The target was a TusA-related sulfurtransferase from Marinicella, possibly a single domain of the full protein. Its binding site combined a helical face, a neighbouring loop and the edge of a strand. The binder was a nanobody, numbered here sequentially along its chain.

Target: MAMNKQTTHHIDATDLLCPVPLMMLKQAMQALSPAEQLTILVTDVHAELDFEIWCERFGHGLELTRVNDHSWLFTVTKGKAQ

Starting nanobody: QVKLQESGGGLVQPGGSLRLSCASSVPDFRDYGFGWYRQAPGKQRELVAGILWDGDIFYADSVKGRFTISRDDAKNTVFLQMNSLTTEDTAVYYCNAVLVRGYSATQYWGQGTQVTVSS

A model of the two together, with the target as the first chain:
């Protein structure tokens, strides 16, 4: 059974303030091919809006999974380059 | 040793302007994102403006249209032009540098420079 390396594309951005989580997301996404995914965990309340705006602009998928009281886990799916 | 040194703070009247500078000794300055954060007494530190390595720029809603962040890669310096200041802008302003490699980020912070907007 091969290890699923796709689930190891994870960014721990807890305790980091805007726009640092988005910086990390942008850098990591450069290495991904369309349809590949990563996850990013944040504690900054402004991160969701930053991610929404950026993902909408570049056609990436964004999906929220709430982890606990003050951290949020997002799954981001690389869109097609246009 | 990496050092960030803020300058340009001071006392200014409402409606006035200030320009903050952050001199940086980070290696490979072009690879960093930079930010200005501020903290007033009794409040949490908040983003004012950020400028990334790729030229993307971010502003807090409260400063949009009044403040301009810029970087001079040849001089290893980041600037914040602050116009139309109000008393709500009174705070210590901190420079921040961020290097992202792989799935991690390294941050550096300056010591801060005081901005006081008062009649």
């Amino acid at each position: 059974m091969a290890m699923n390396k796709q689930t190891t594309h994870h960014i721990d951005a807890t305790d980091l303030l805007c726009p640092v989580p988005l910086m990390m997301l942008k850098q990591a996404m450069q290495a991904l091919s369309p349809a590949e995914q990563l996850t990013i965990l944040v504690t900054d309340v402004h991160a969701e809006l930053d991610f929404e705006i950026w993902c909408e602009r570049f056609g990436h998928g964004l999906e929220l999974t709430r982890v606990n009281d003050h951290s949020w886990l997002f799954t981001v799916t690389k869109g097609k380059a246009q | 040793q990496v050092k960030l040194q803020e300058s340009g703070g001071g006392l200014v009247q409402p409606g006035g302007s200030l320009r903050l500078s952050c001199a940086s000794s980070v290696p490979d300055f072009r690879d960093y994102g930079f930010g200005w954060y501020r903290q007033a007494p009794g409040k949490q530190r908040e983003l004012v403006a950020g400028i990334l390595w790729d030229g993307d720029i971010f502003y807090a809603d409260s400063v949009k249209g009044r403040f301009t962040i810029s970087r001079d890669d040849a001089k290893n310096t980041v600037f914040l032009q602050m116009n139309s200041l109000t008393t709500e802008d009174t705070a210590v302003y901190y420079c921040n540098a961020v290097l992202v490699r792989g799935y991690s980020a390294t941050q550096y912070w300056g010591q801060g420079t005081q901005v006081t907007v008062s009649s």

All structures and outcomes below reflect a model's prediction of the interface, not laboratory measurement.

At the start, the nanobody's framework residues Y37 and L47 met the target loop spanning L17 to P19. In CDR2, L52, W53 and F58 lay along the target helix, while D54 and D56 formed salt bridges with target K26. CDR3 covered the helix with V98, V100 and A105, and its Y103 reached target H9, I11 and A28. Each candidate carried one or more swaps and was compared with the incumbent, the best design up to that point.

F58W/Y103G/Q107I ranked far lower than the starting design. No reliable pose emerged, so its contacts were unknown. Glycine removed the CDR3 ring that had hydrogen-bonded to target H9, and tryptophan added bulk where F58 had met target P19 and L22, but neither could be blamed individually.

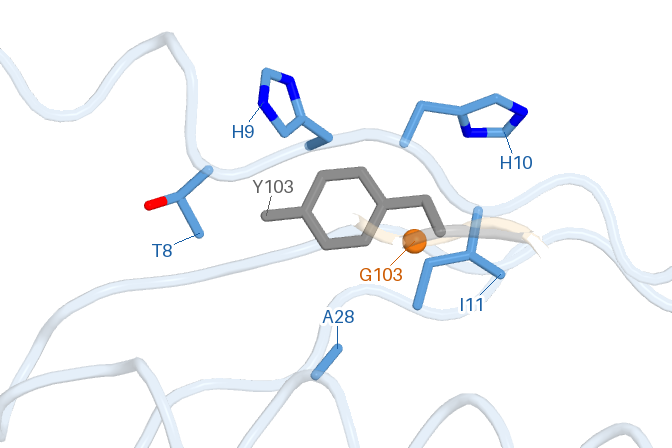
Y103G near target H9, I11 and A28, with the old side chain gray, the new one orange and target residues blue. In every panel, a dashed line is a polar contact in that particular model; some don't hold up in repeat predictions, and the text doesn't count them.

D56Y/Y103F/A105L was a much poorer predicted binder. It too lacked a dependable pose. The swaps removed a charge facing target K26, dropped the hydroxyl near target H9 and enlarged the small residue against target M24, which may have caused crowding.

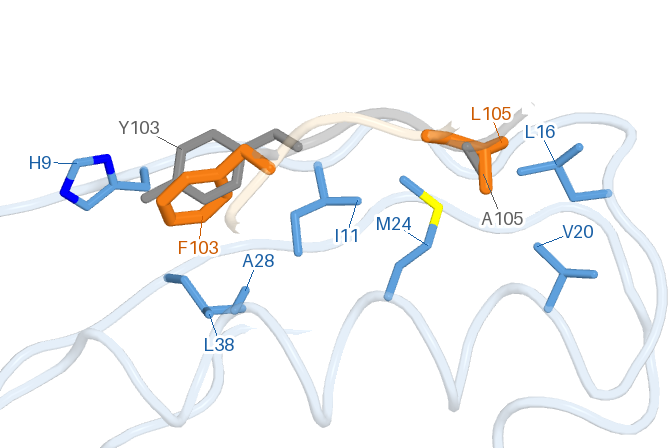
Y103F and A105L near target H9, I11, M24 and A28.

I57L left the ranking about level, and the incumbent stayed. Neither side chain at this CDR2 position touched the target consistently, which probably explained the indifference.

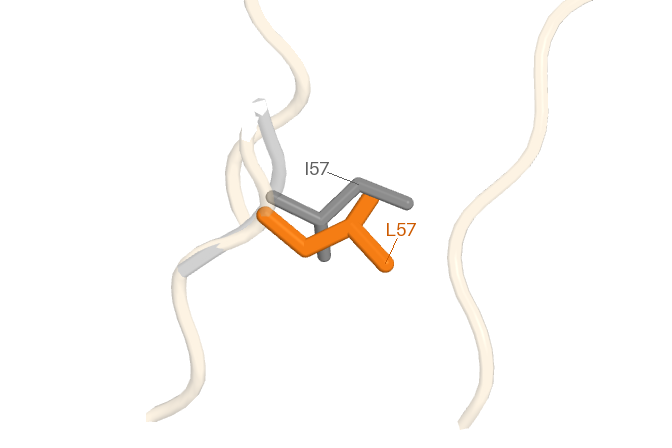
I57L, with no target residue close enough to draw.

L52D/G55R/R101V was predicted to boost binding and became the incumbent. In CDR2, L52 had rested against target M23 and K26. Aspartate kept the former contact and formed a salt bridge with the lysine, although binder V98 lost touch with M23. Positions 55 and 101 made no lasting contact before or after, so the new charge pair was the likeliest benefit, though it was not tested alone.

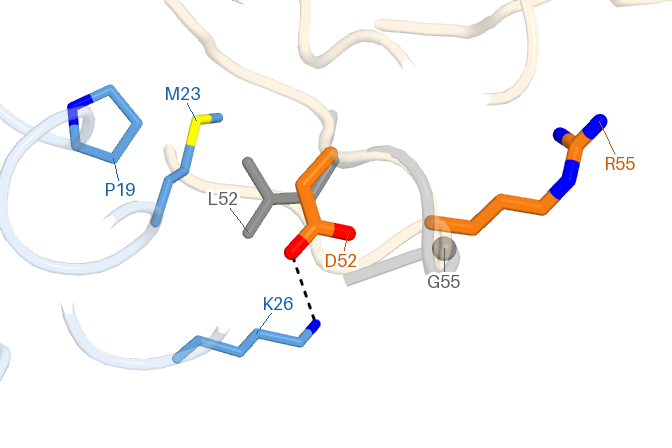
L52D and G55R with target P19, M23 and K26.

With D56Y/S104K/Q107L, expected binding was essentially unchanged, and the swaps were not kept. Y56 gave up the salt bridge and only grazed target K26 and R57, while position 104 remained marginal. L107 settled against target L16 and V20, which glutamine had merely brushed, perhaps offsetting the loss.

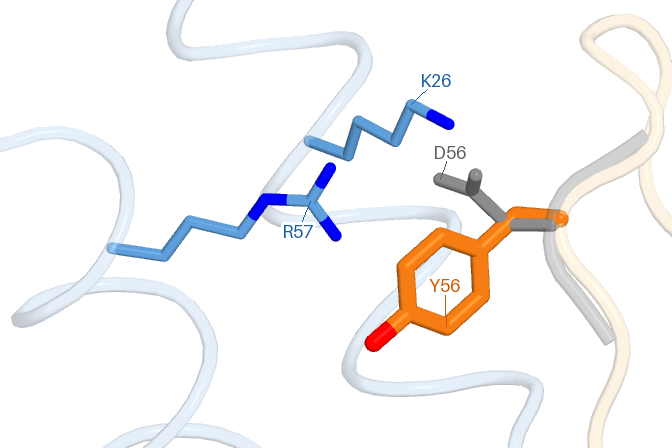
D56Y beside target K26 and R57.

G33I/F58D/V100K was expected to be a far weaker binder. I33 in CDR1 gained contact with target V20 and M23, but D58 lost target L22 and K100 lost target Q27. Binder D52 and D54 also let go of target K26. Putting charges in place of hydrophobic side chains probably cost more than the new contacts returned.

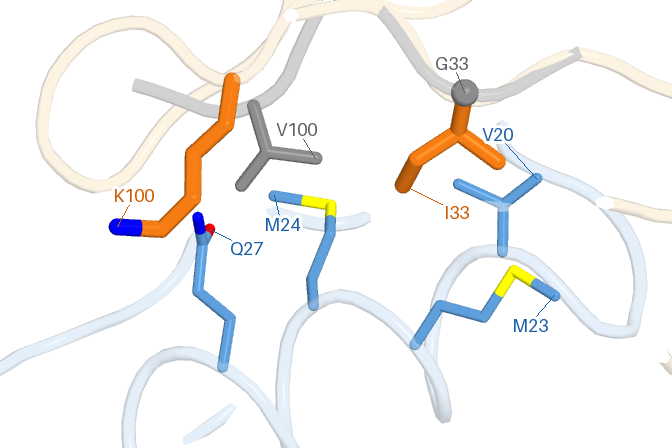
V100K and G33I near target V20, M23, M24 and Q27, with the old binder laid onto the new pose.

W53M ranked higher and was carried forward into the new incumbent. Tryptophan had lain against target M23 and Q27, whereas methionine lay against M23 and K26. Binder D56 gained a salt bridge to target R57, F58 reached target C18 and V98 regained target M23, though L47 lost target P19. A slender, flexible side chain apparently let CDR2 seat better.

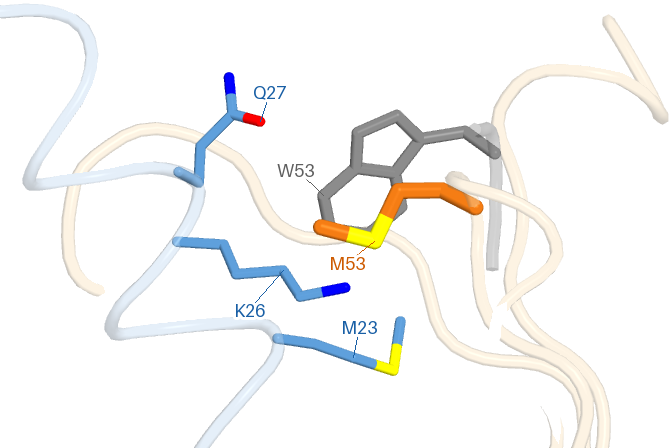
W53M among target M23, K26 and Q27.

D56G was predicted to diminish binding sharply. The salt bridges to target K26 and R57 disappeared, and binder M53 also came away from K26. Glycine offered nothing to this positively charged patch and may have loosened the loop as well.

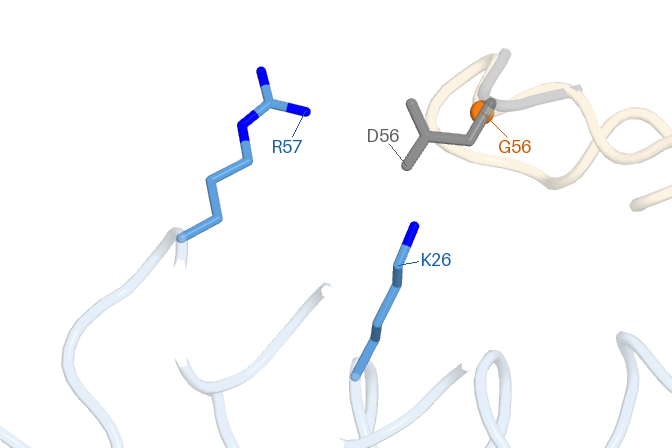
D56G near target K26 and R57.

M53Y made a poorer predicted binder. Tyrosine left target M23 and K26 and only skimmed target Q27 and Q30. The contacts of binder D56 with target R57 and binder F58 with target C18 lapsed, suggesting that a rigid ring suited this spot less well than methionine.

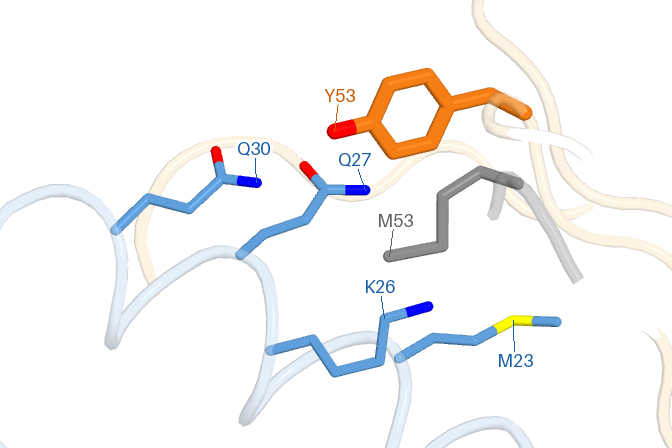
M53Y with target M23, K26, Q27 and Q30.

M53I ranked far below the incumbent. Isoleucine held no stable contact with the target. Being hydrophobic was evidently not enough, and the shorter, branched side chain probably could not reach target M23 and K26.

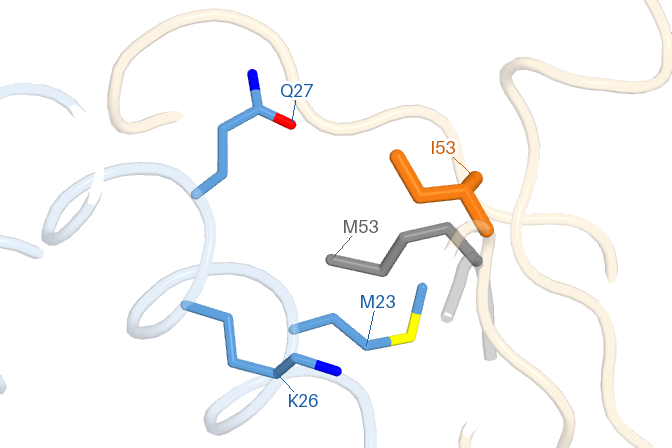
M53I near target M23, K26 and Q27.

For D54N/V98I/Y103F, the prediction was much weaker binding. Neutral N54 lost the salt bridge to target K26, and binder D56 lost its bridge to target R57. I98 kept valine's contacts, and F103 kept tyrosine's packing without the hydrogen bond to target H9. The missing charge was a plausible cause, though not an isolated one.

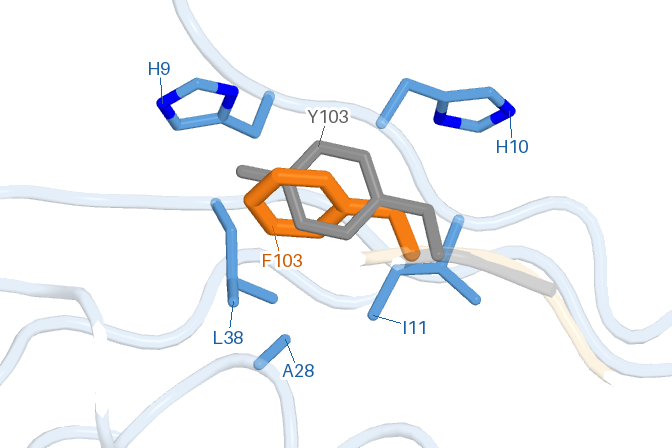
Y103F near target H9, I11, A28 and L38.

D52S/D56L/Y103N fell far lower in the ranking. Its pose was too uncertain to interpret. The swaps stripped acidic partners from target K26 and R57 and removed the ring beside target I11 and A28, and any of these losses might have mattered.

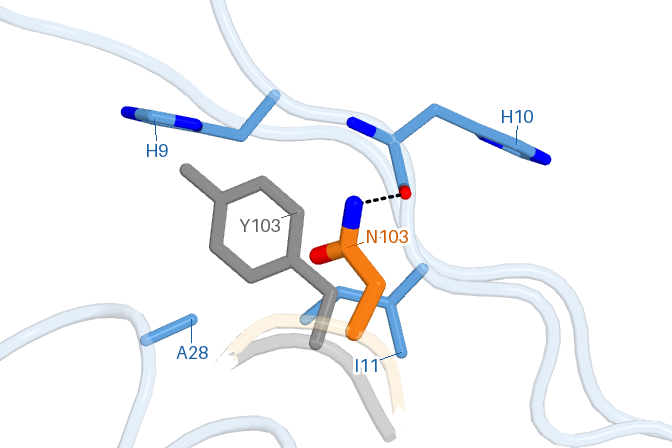
Y103N near target H9, H10, I11 and A28.

D56E/V100T/Y103F ranked on a par with the incumbent and did not replace it. Glutamate preserved the salt bridges to target K26 and R57, and threonine, shaped like valine, still met target M23, M24 and Q27. F103 retained its packing but no hydrogen bond, so the tyrosine hydroxyl appeared dispensable in this combination.

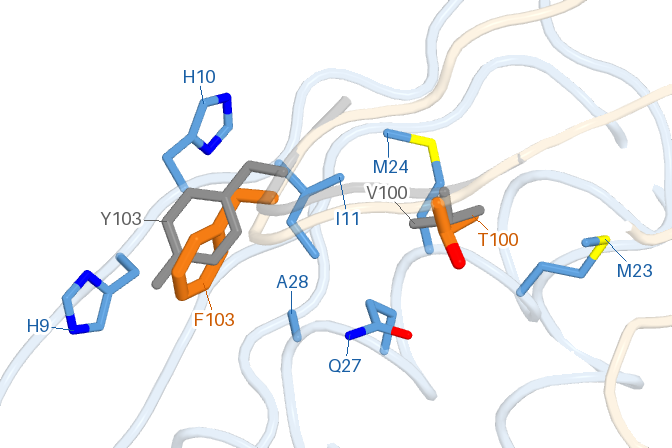
Y103F and V100T with target H9, I11, M23, M24, Q27 and A28.

G33H/G102R/Y103E was a far poorer predicted binder. H33 pressed against target P19 and M23, R102 found no regular partner, and E103 hydrogen-bonded to target H9 but lost target A28. Binder D52, M53 and D54 all lost their hold on target K26. As with G33I, bulk at position 33 may have displaced CDR2.

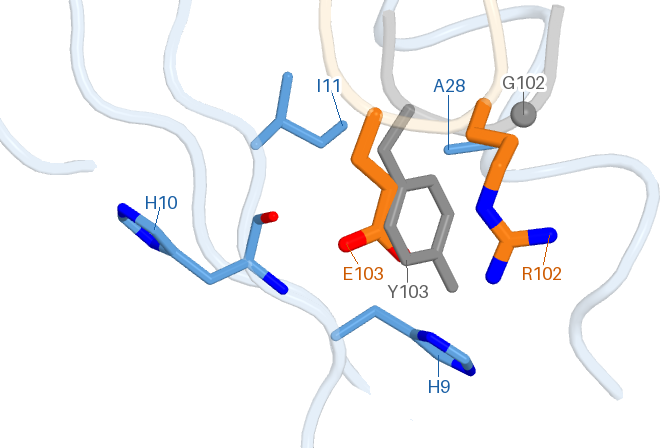
Y103E and G102R near target H9, H10, I11 and A28.

M53V/F58D/Y103F was expected to bind much more weakly. V53 fell out of contact, as isoleucine had, while F103 kept its packing. D58 replaced a ring against target C18, P19 and L22 with a negative charge near target D50, a likely repulsion. Binder D54 also lost its bridge to target K26, and D56 its bridge to target R57.

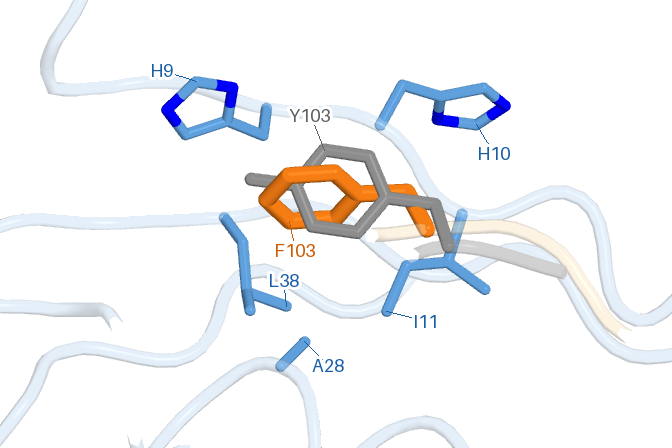
Y103F beside target H9, I11, A28 and L38.

On its own, D52Y ranked far lower. Tyrosine lay against target P19, V20 and M23, but the pose shifted and binder positions 52, 54 and 56 all lost their salt bridges to target K26. This suggested that a small acid here helped hold CDR2 around the lysine.

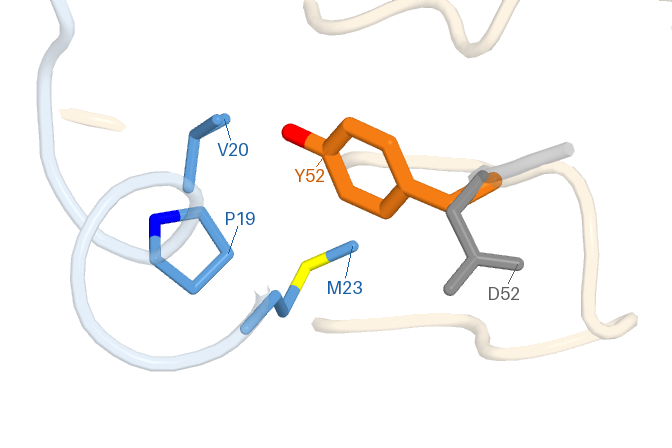
D52Y near target P19, V20 and M23, with the old binder laid onto the new pose.

F58M was predicted to diminish binding greatly. Methionine still touched target C18 and P19 but not L22, and binder D56 lost its bridge to target R57. The broad phenyl ring probably filled this hydrophobic patch better than a thin chain could.

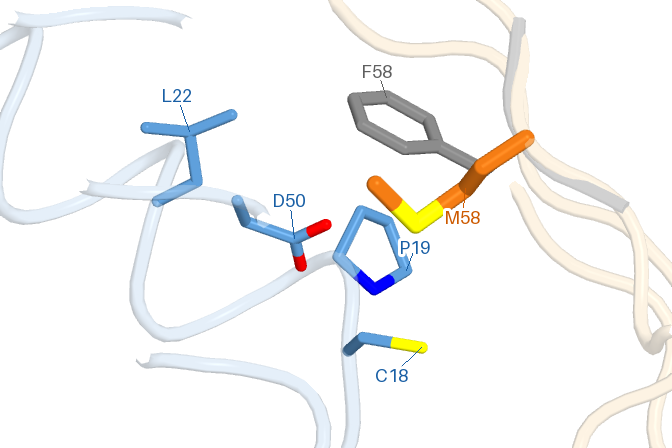
F58M among target C18, P19, L22 and D50.

D56Y alone was expected to be a weaker binder. Tyrosine leaned on target K26 but could not replace the salt bridges to K26 and R57. That remaining contact may explain why the penalty was smaller than with glycine.

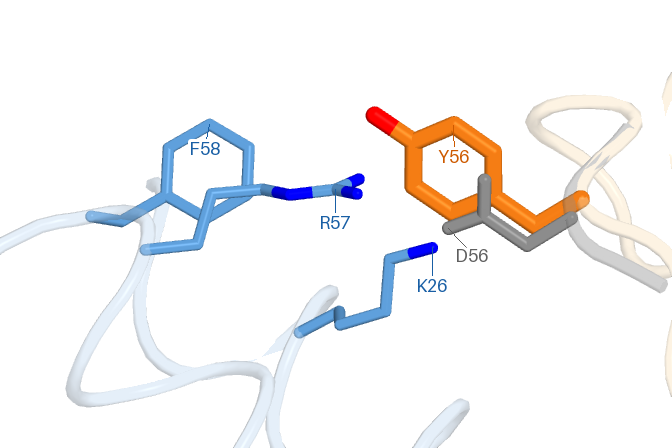
D56Y near target K26, R57 and F58.

The best design overall carried L52D/W53M/G55R/R101V. It ranked far higher than the starting nanobody, and its interface was predicted with confidence.

Final nanobody: QVKLQESGGGLVQPGGSLRLSCASSVPDFRDYGFGWYRQAPGKQRELVAGIDMDRDIFYADSVKGRFTISRDDAKNTVFLQMNSLTTEDTAVYYCNAVLVVGYSATQYWGQGTQVTVSS

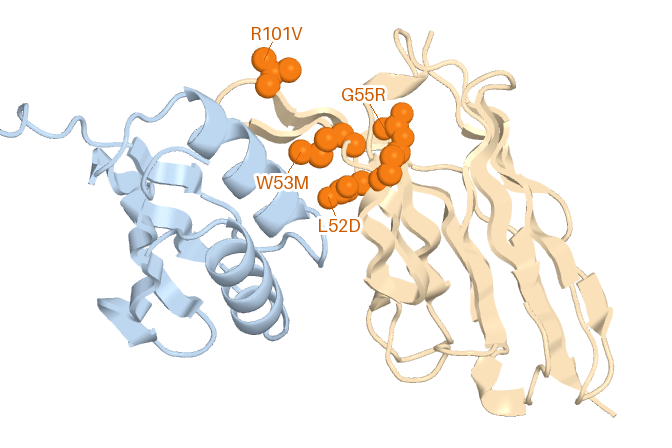
The final complex, with the target pale blue, the binder pale orange and side chains that differ from the start as orange spheres.

The predictions favored a binder that surrounded target K26 with acidic side chains: aspartate at 52 and 54, and aspartate or possibly glutamate at 56, which also reached target R57. Beside this cluster they preferred a long, flexible methionine at 53 against target M23 and K26, and phenylalanine at 58 over target C18, P19 and L22. In CDR3, compact residues at 98, 100 and 105 covered target V20, M23 and M24, while a ring at 103 met target H9, I11 and A28, apparently with or without its hydroxyl. Framework Y37 and L47 held the target loop, though they were never varied.

The predictions argued against removing the acids around target K26, placing branched or aromatic residues at 53, and replacing F58. With less certainty, because these swaps came only in combinations, they also disfavored bulk at 33, lysine at 100, loss of the ring at 103 and a negative charge near target D50.